The target is a bacterial EndoU nuclease domain-containing protein from Cyanobacteriota.

Target sequence: MRSPLLPTATLATNLSSSPNSIIFSLSMQSSSSGSPGSSNHLPSELQEKILYGERRPPNSNRIVGAHSPQIKTDPNFTVRVINNNSDGTTFVESIKQFPDGSFSRPKKSTLAPDSWSNAKIIDVTNQVAKTPTVHTRSSDGVTFHRETVDGVEWLVIKDAAGSIESSYPTGGNPITF

Starting binder sequence: MKKKKYIFTEEEKKELEKAEKEALAQIKNPKKRKALRKHIRELIDSGFYSIKEIFQWLPQLLLRVLSQ

A model of the two together, with the target as the first chain:
């Protein structure tokens, strides 16, 4: 059993609020789903984590991830904008309401630009994940991948087995290794 | 023990309790009221949020609960 690294990405589920979002997501899945059993698609749970956050640990009051700009209008999120970054990303603090009616603690995260669809965020995740490793953390073998896409510095973190663990915009605040 | 950034004065505690009571009084559904009360208590008791930050969150959380 491998331990995933620090989960810096959190996900929230807000896919039920828009039929057009479902259709848009299917078109992204079509571009990557032409190969049954293919290993180059993101698991749906990871996509949810990146976009809308993941409750971690289960049944806790904490989330990880949640980088979709759509959380600002998602009925399960209450969002406070801290800063609109010069690269078009937004630094926010958000509270997610879970299906059991309880609330997460406020979580700071950087959201992709408002113009980026969920599908674009996933596409950028896959693109950045293919770039050369810029750093390997010696303690656990995690690799860091970084690329500026449409003026936004984007970071992807892989575990030692090469699986994507986190994907998010840096907001112009680069990680130092 | 834990490093808290904010320790509220007695006057601030009274102000926070009044605001909490006023917000919860607007919620008729007991399950929703209990969930919001628990969350407000976590915000206040953690010591990680200033009184200004808590007062910024309260009306937004109340509006979300009332819109459900």

All structures and binding effects here are computed estimates that experiments would have to confirm.

## Round 1: His39 and Trp57

What happens when the binder takes H39Q in its second helix and W57F in its third?

Prediction: The pair is disfavored by the calculation, and the starting design remains the running best. Binder His39 lies against target Ile95 and Phe103, while Trp57 spreads across target Thr78, Arg80, Glu93, Ser94, Ile95 and Pro106. The variant has no reliable modelled placement. A smaller ring may cover that surface less well, but either mutation could contribute.

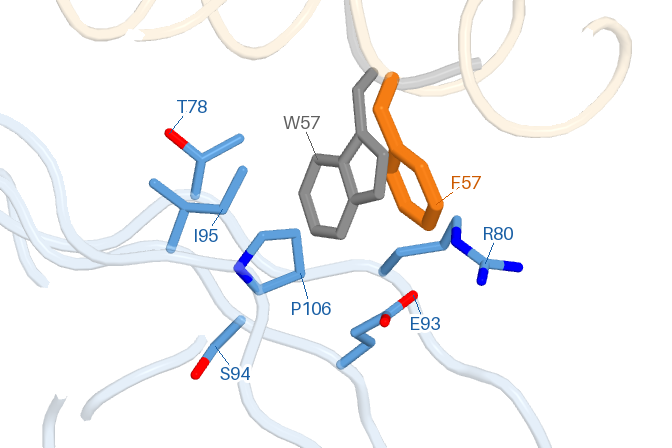
W57F overlaid on the earlier pose, with the old side chain gray, the new one orange, and target residues including Arg80, Ile95 and Pro106 blue. These views use one predicted model apiece and draw its polar contacts as dashes; the text follows the consensus of the predictions, so the two can differ.

## Round 2: Leu36 and Val65

How does the binder fare with L36K in helix 2 and V65F in helix 3?

Prediction: It is expected to be a weaker binder, so neither mutation is kept. Binder Leu36 rests on target Phe103, which Val65 only grazes. Lysine puts a charge beside that hydrophobic ring and phenylalanine may crowd it, though the variant's position is too uncertain to confirm either idea.

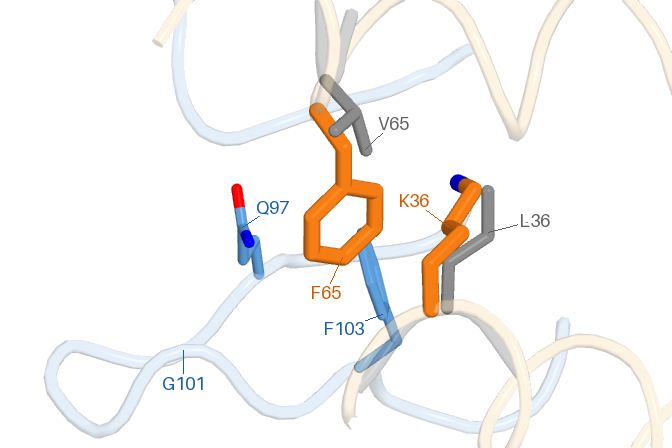
L36K and V65F overlaid on the earlier pose, near target Gln97, Gly101 and Phe103.

## Round 3: Ala35 and Gln56

What follows from adding an amide to helix 2 with A35N and a negative charge to helix 3 with Q56E?

Prediction: The calculation strongly favors this pair, which becomes the running best. Binder Ala35 only skims target Gly101 and Phe103, whereas Asn35 settles against Gly101 and hydrogen-bonds to its backbone. At binder position 56, a hydrogen bond and packing with target Arg80 give way to a salt bridge. Both new interactions plausibly help, but they arrive together and the binder shifts, so their shares are unknown.

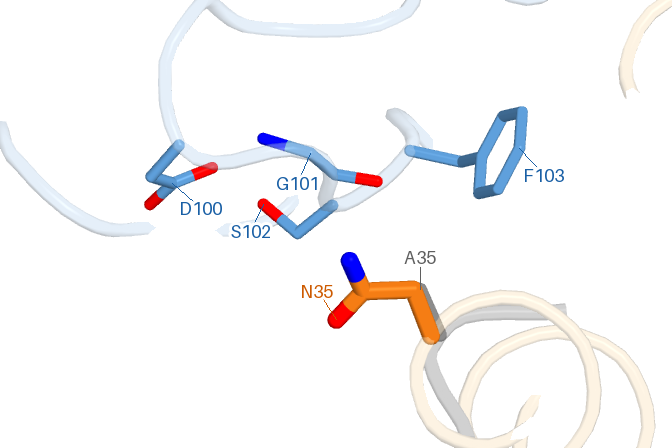
A35N beside target Asp100, Gly101, Ser102 and Phe103.

## Round 4: Phe48 and Glu53

What if F48E adds an acid to a binder loop while E53A removes one from helix 3?

Prediction: A weaker binder is expected, and the running best stands. Binder Phe48 leans on target Arg105, and Glu48 replaces that packing with a salt bridge as the pose shifts. Binder position 53 has no consistent contact before or after. The contacts do not clearly explain the loss, a reminder that a new salt bridge guarantees nothing.

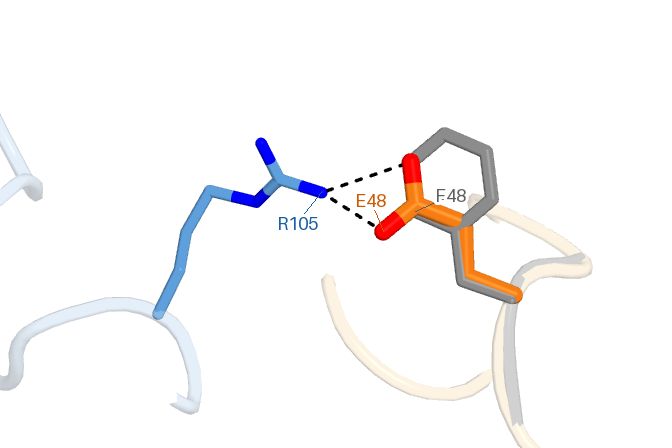
F48E near target Arg105, with the old binder overlaid on the new pose.

## Round 5: Glu42 and Leu61

How does a charge reversal in helix 2, E42R, combine with a larger side chain in helix 3, L61F?

Prediction: The combination is strongly disfavored and is dropped. Binder Glu42 hardly reaches target Asn61, while Leu61 nestles against target Ile95 and Phe103. No dependable arrangement emerges for the variant. Phenylalanine may fit poorly in leucine's space, or the new arginine may be repelled by target Arg105.

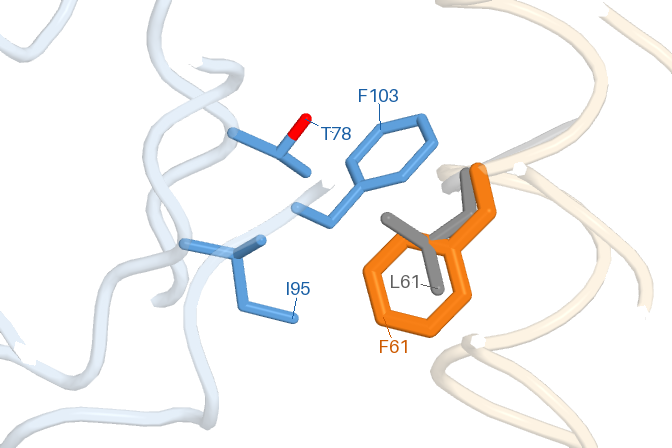
L61F among target Thr78, Ile95 and Phe103.

## Round 6: Glu42 and Leu43

What comes of enlarging one helix 2 residue with E42W and trimming its neighbor with L43A?

Prediction: This variant is expected to be a much weaker binder and is set aside. Binder Glu42 has only a glancing contact with target Asn61, but Leu43 sits against target Pro106. Alanine probably cannot supply that nonpolar packing. With the new complex poorly defined, the bulky tryptophan remains a suspect too.

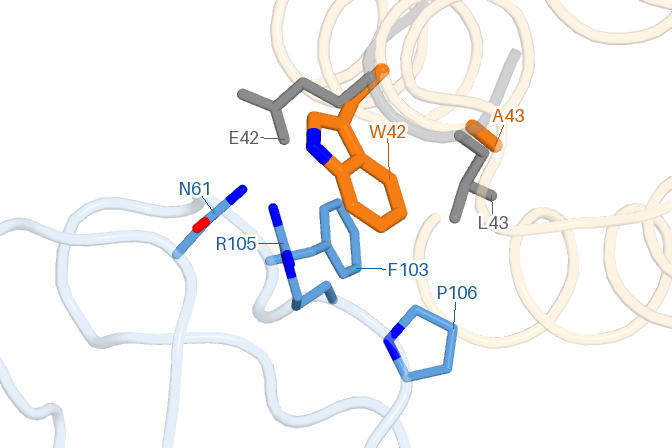
E42W and L43A overlaid on the earlier pose, with target Asn61, Phe103, Arg105 and Pro106.

## Round 7: Trp57 and Leu61

W57L and L61V both put smaller hydrophobic residues on helix 3; what is the effect?

Prediction: The calculation heavily disfavors them, leaving the running best unchanged. Binder Trp57 spans the target's strands and Pro106, and shares target Ile95 with binder Leu61. The variant cannot be placed with confidence. Shrinking both side chains probably leaves gaps, suggesting that size and shape matter as well as hydrophobicity.

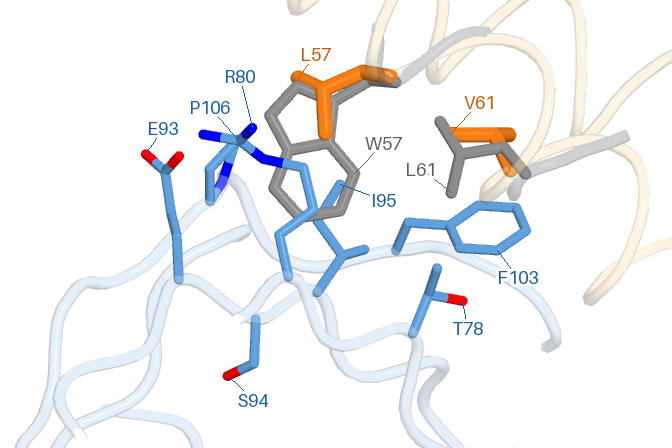
W57L and L61V overlaid on the earlier pose, with target residues including Arg80, Ile95 and Phe103.

## Round 8: Glu42 and Arg64

Where do E42Y in helix 2 and R64K in helix 3 take the design?

Prediction: A much stronger binder is expected, and both mutations join the running best. Binder Tyr42 lies against target Arg105, whereas Glu42 merely brushes target Asn61. Binder Lys64 keeps arginine's hydrogen bonds to the backbone of target Pro75 and Phe77, though not its packing on Pro75. As the pose adjusts, binder Asn35 gains contact with target Ser102, and binder Phe48 eases off Arg105. Aromatic rings pair well with arginine's flat charged group, so tyrosine may contribute, but it is not tested alone.

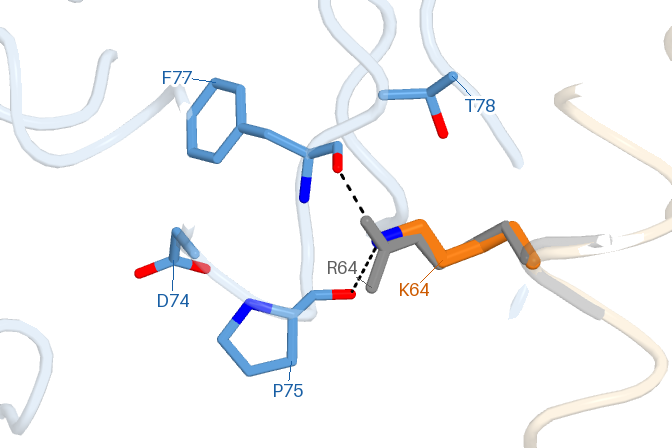
R64K beside target Asp74, Pro75, Phe77 and Thr78.

## Round 9: Gln60 and Lys64

What happens on helix 3 when Q60S shortens a side chain and K64R restores arginine?

Prediction: The pair is strongly disfavored, so Gln60 and Lys64 stay. Binder Gln60 rests on target Thr78 and Arg80, and Lys64 bonds to the target backbone. The variant's contacts cannot be trusted. Since arginine makes those backbone bonds in earlier designs, serine's short reach is a plausible cause, although the reversal may also undo part of the previous gain.

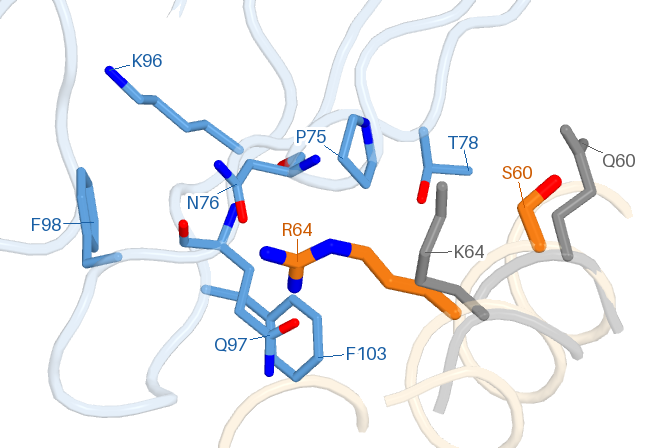
Q60S and K64R overlaid on the earlier pose, with target residues including Pro75, Thr78 and Gln97.

## Round 10: Tyr42 and Val65

How does the binder respond if Y42L takes a ring from helix 2 and V65W adds one to helix 3?

Prediction: It is expected to bind far more weakly, and both mutations are discarded. Binder Tyr42 covers target Arg105, while Val65 lightly touches target Phe103. No convincing pose results. Leucine may be a poorer partner for arginine, and tryptophan may be too large, as suspected for phenylalanine in round 2.

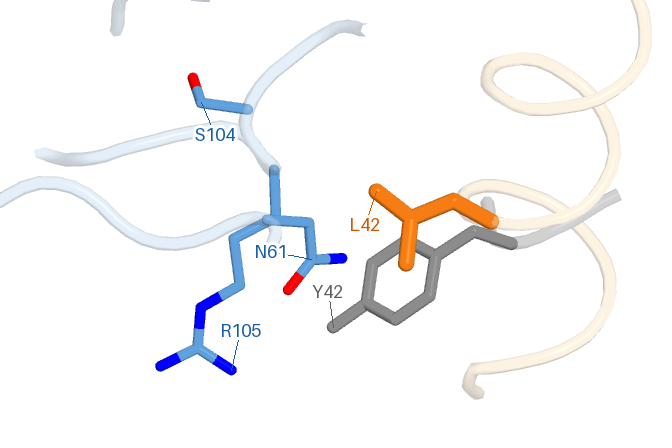
Y42L overlaid on the earlier pose, near target Asn61, Ser104 and Arg105.

## Round 11: His39 and Leu61

What do a longer, charged side chain from H39R and a shorter one from L61V do together?

Prediction: They are strongly disfavored by the calculation and are not kept. Binder His39 and Leu61 each contact target Ile95 and Phe103. Arg39 retains only Phe103, and Val61 just grazes target Thr78. The binder shifts, and its Asn35 loses target Gly101 and Ser102. New contacts from binder Phe48, Trp57 and Gln68, to target Arg105, Val79 and Pro75 respectively, apparently fail to offset these losses.

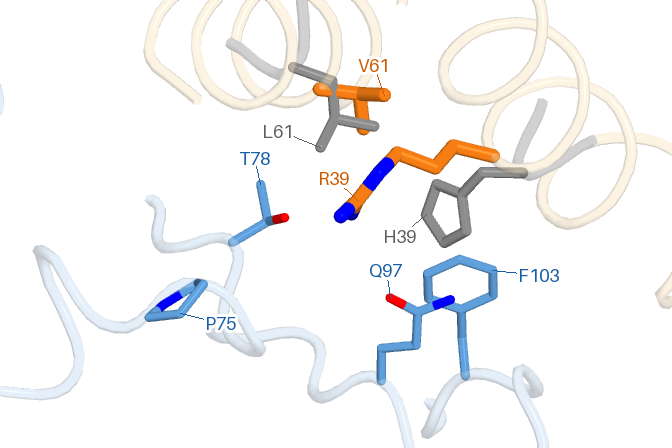
H39R and L61V near target Pro75, Thr78, Gln97 and Phe103, with the old binder overlaid on the new pose.

## Round 12: His39 and Trp57

What if W57F is paired with a lysine in helix 2, H39K?

Prediction: A much weaker binder is expected, so the running best holds. Both original binder residues touch target Ile95, with His39 also reaching target Phe103 and Trp57 extending across the strands. Replacing both may loosen this patch, but the modelled complex is too uncertain to show how.

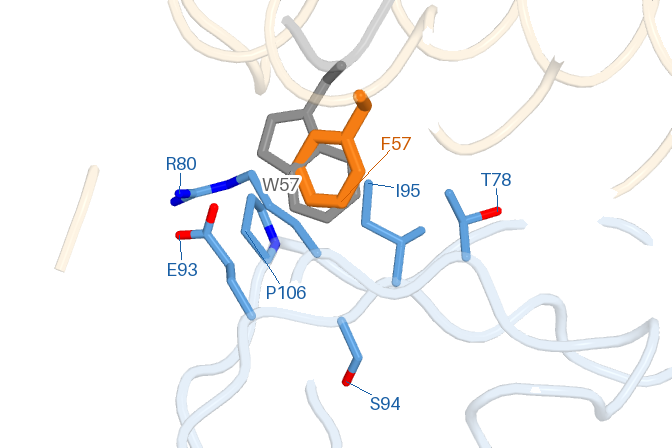
W57F with target Thr78, Arg80, Glu93, Ser94, Ile95 and Pro106.

## Round 13: Phe48 and Gln60

How does the loop mutation F48E fare alongside Q60Y in helix 3?

Prediction: The calculation strongly disfavors the pair, and it is dropped. Binder Glu48 forms a salt bridge with target Arg105, which Phe48 now scarcely touches. Binder Tyr60 keeps glutamine's contact with target Arg80 but loses Thr78. In the shifted pose, binder Leu61 no longer rests on target Phe103, nor binder Asn35 on target Gly101. The lost packing may outweigh both the salt bridge and the separation of binder Glu53 from like-charged target Glu93.

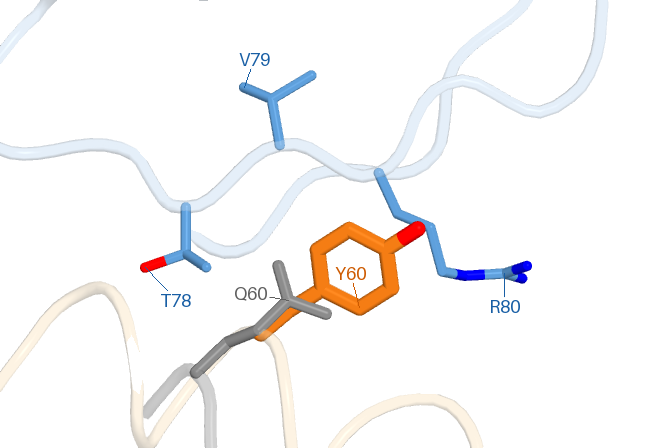
Q60Y beside target Thr78, Val79 and Arg80.

## Round 14: His39 and Leu43

What results when H39F makes one helix 2 position more hydrophobic and L43K makes another charged?

Prediction: The design is expected to be a far weaker binder and is not carried forward. It adopts a different pose. Binder Phe39 keeps histidine's partners, target Ile95 and Phe103, adds Asn76, Phe77, Thr78, Lys96 and Gln97, and bonds to Thr78 through its own backbone. Binder Lys43 leaves leucine's partner, target Pro106, for the backbone of Asp74 and Phe77. Richer local contacts seem not to repay the loss of the original arrangement.

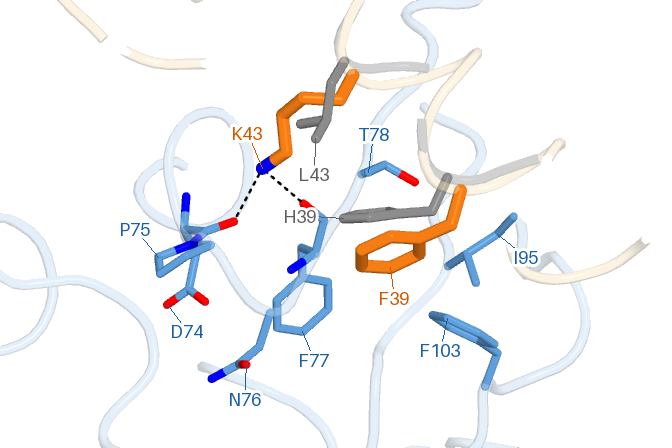
H39F and L43K with target residues including Asp74, Phe77, Thr78 and Phe103, the old binder overlaid on the new pose.

## Round 15: His39 and Phe48

What happens when H39Q in helix 2 is combined with F48E in the loop?

Prediction: This pair is favored by the calculation and becomes the running best. Binder Gln39 gives up histidine's contact with target Ile95, keeps Phe103 and adds a hydrogen bond to the backbone of Ser104. Binder position 48 goes from brushing target Arg105 to having no consistent contact. The new hydrogen bond is a plausible reason, though neither mutation is isolated. Both appear in disfavored pairs earlier, so a pair's result need not describe each member.

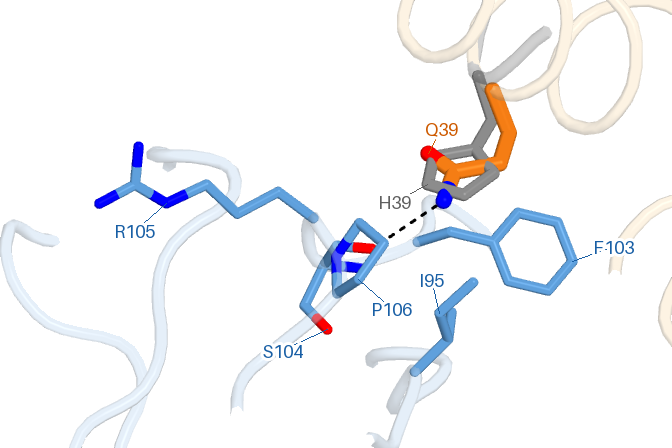
H39Q among target Ile95, Phe103, Ser104, Arg105 and Pro106.

## Round 16: Lys13 and Trp57

What does W57F do in the company of K13L in helix 1?

Prediction: Weaker binding is expected, and neither mutation is adopted. Binder position 13 has no lasting target contact in either form. Binder Phe57 holds target Arg80, Glu93, Ile95 and Pro106 but loses Thr78 and Ser94. Elsewhere, binder Glu53 gains a salt bridge to target Arg80, and binder Lys64 moves a backbone bond from target Pro75 to Asp74. The smaller ring is the likelier cause, consistent with every round that replaces Trp57, although K13L could act indirectly.

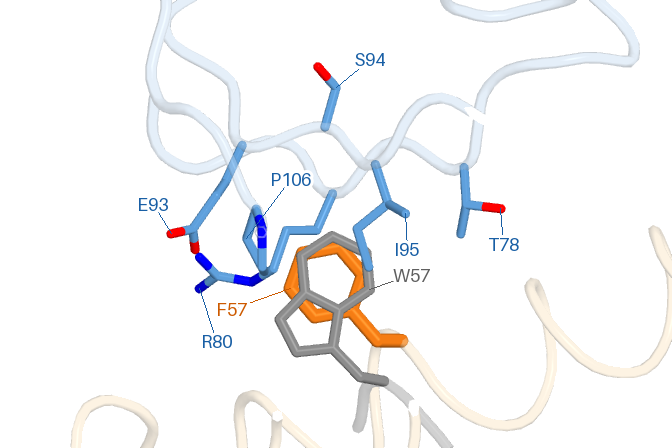
W57F beside target Thr78, Arg80, Glu93, Ser94, Ile95 and Pro106.

## What the target wants

The best design overall comes from round 15 and carries A35N, H39Q, E42Y, F48E, Q56E and R64K. It is expected to be a much stronger binder than the start, and its interface is modelled with confidence.

Final binder sequence: MKKKKYIFTEEEKKELEKAEKEALAQIKNPKKRKNLRKQIRYLIDSGEYSIKEIFEWLPQLLLKVLSQ

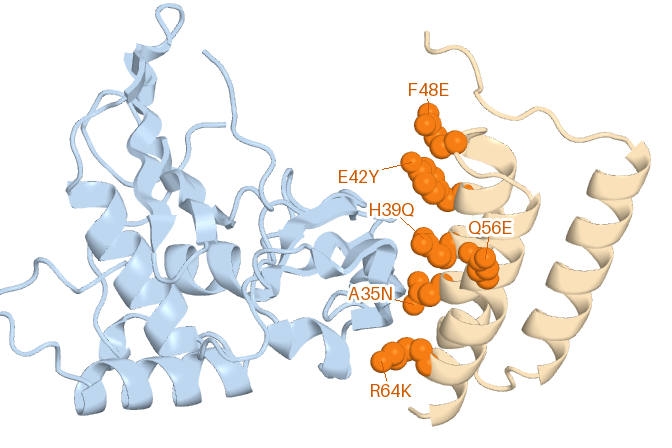
The final complex, with the target pale blue, the binder pale orange and side chains that differ from the start as orange spheres.

The predictions favor a closely fitted hydrophobic center: binder Trp57 across the target's strands, Leu61 on target Ile95 and Phe103, a compact Val65 on Phe103, and Leu43 and Tyr49 on target Pro106.

Around that center, they favor polar side chains that reach the target's backbone, with binder Asn35 bonding to Gly101, Gln39 to Ser104, and Lys64 to Pro75 and Phe77. The target's arginines take different partners, an acid (binder Glu56) for Arg80 and an aromatic ring (binder Tyr42) for Arg105. Binder Gln60 and Gln68 add contacts with target Thr78 and Gln97 respectively.

The predictions disfavor designs that shrink binder positions 43, 57 or 61, put large rings at 61 or 65, replace Gln60 with serine or tyrosine, or place positive charges at 36, 39, 42 or 43. Because the mutations come in pairs, each of these preferences is an inference about what the calculation favors.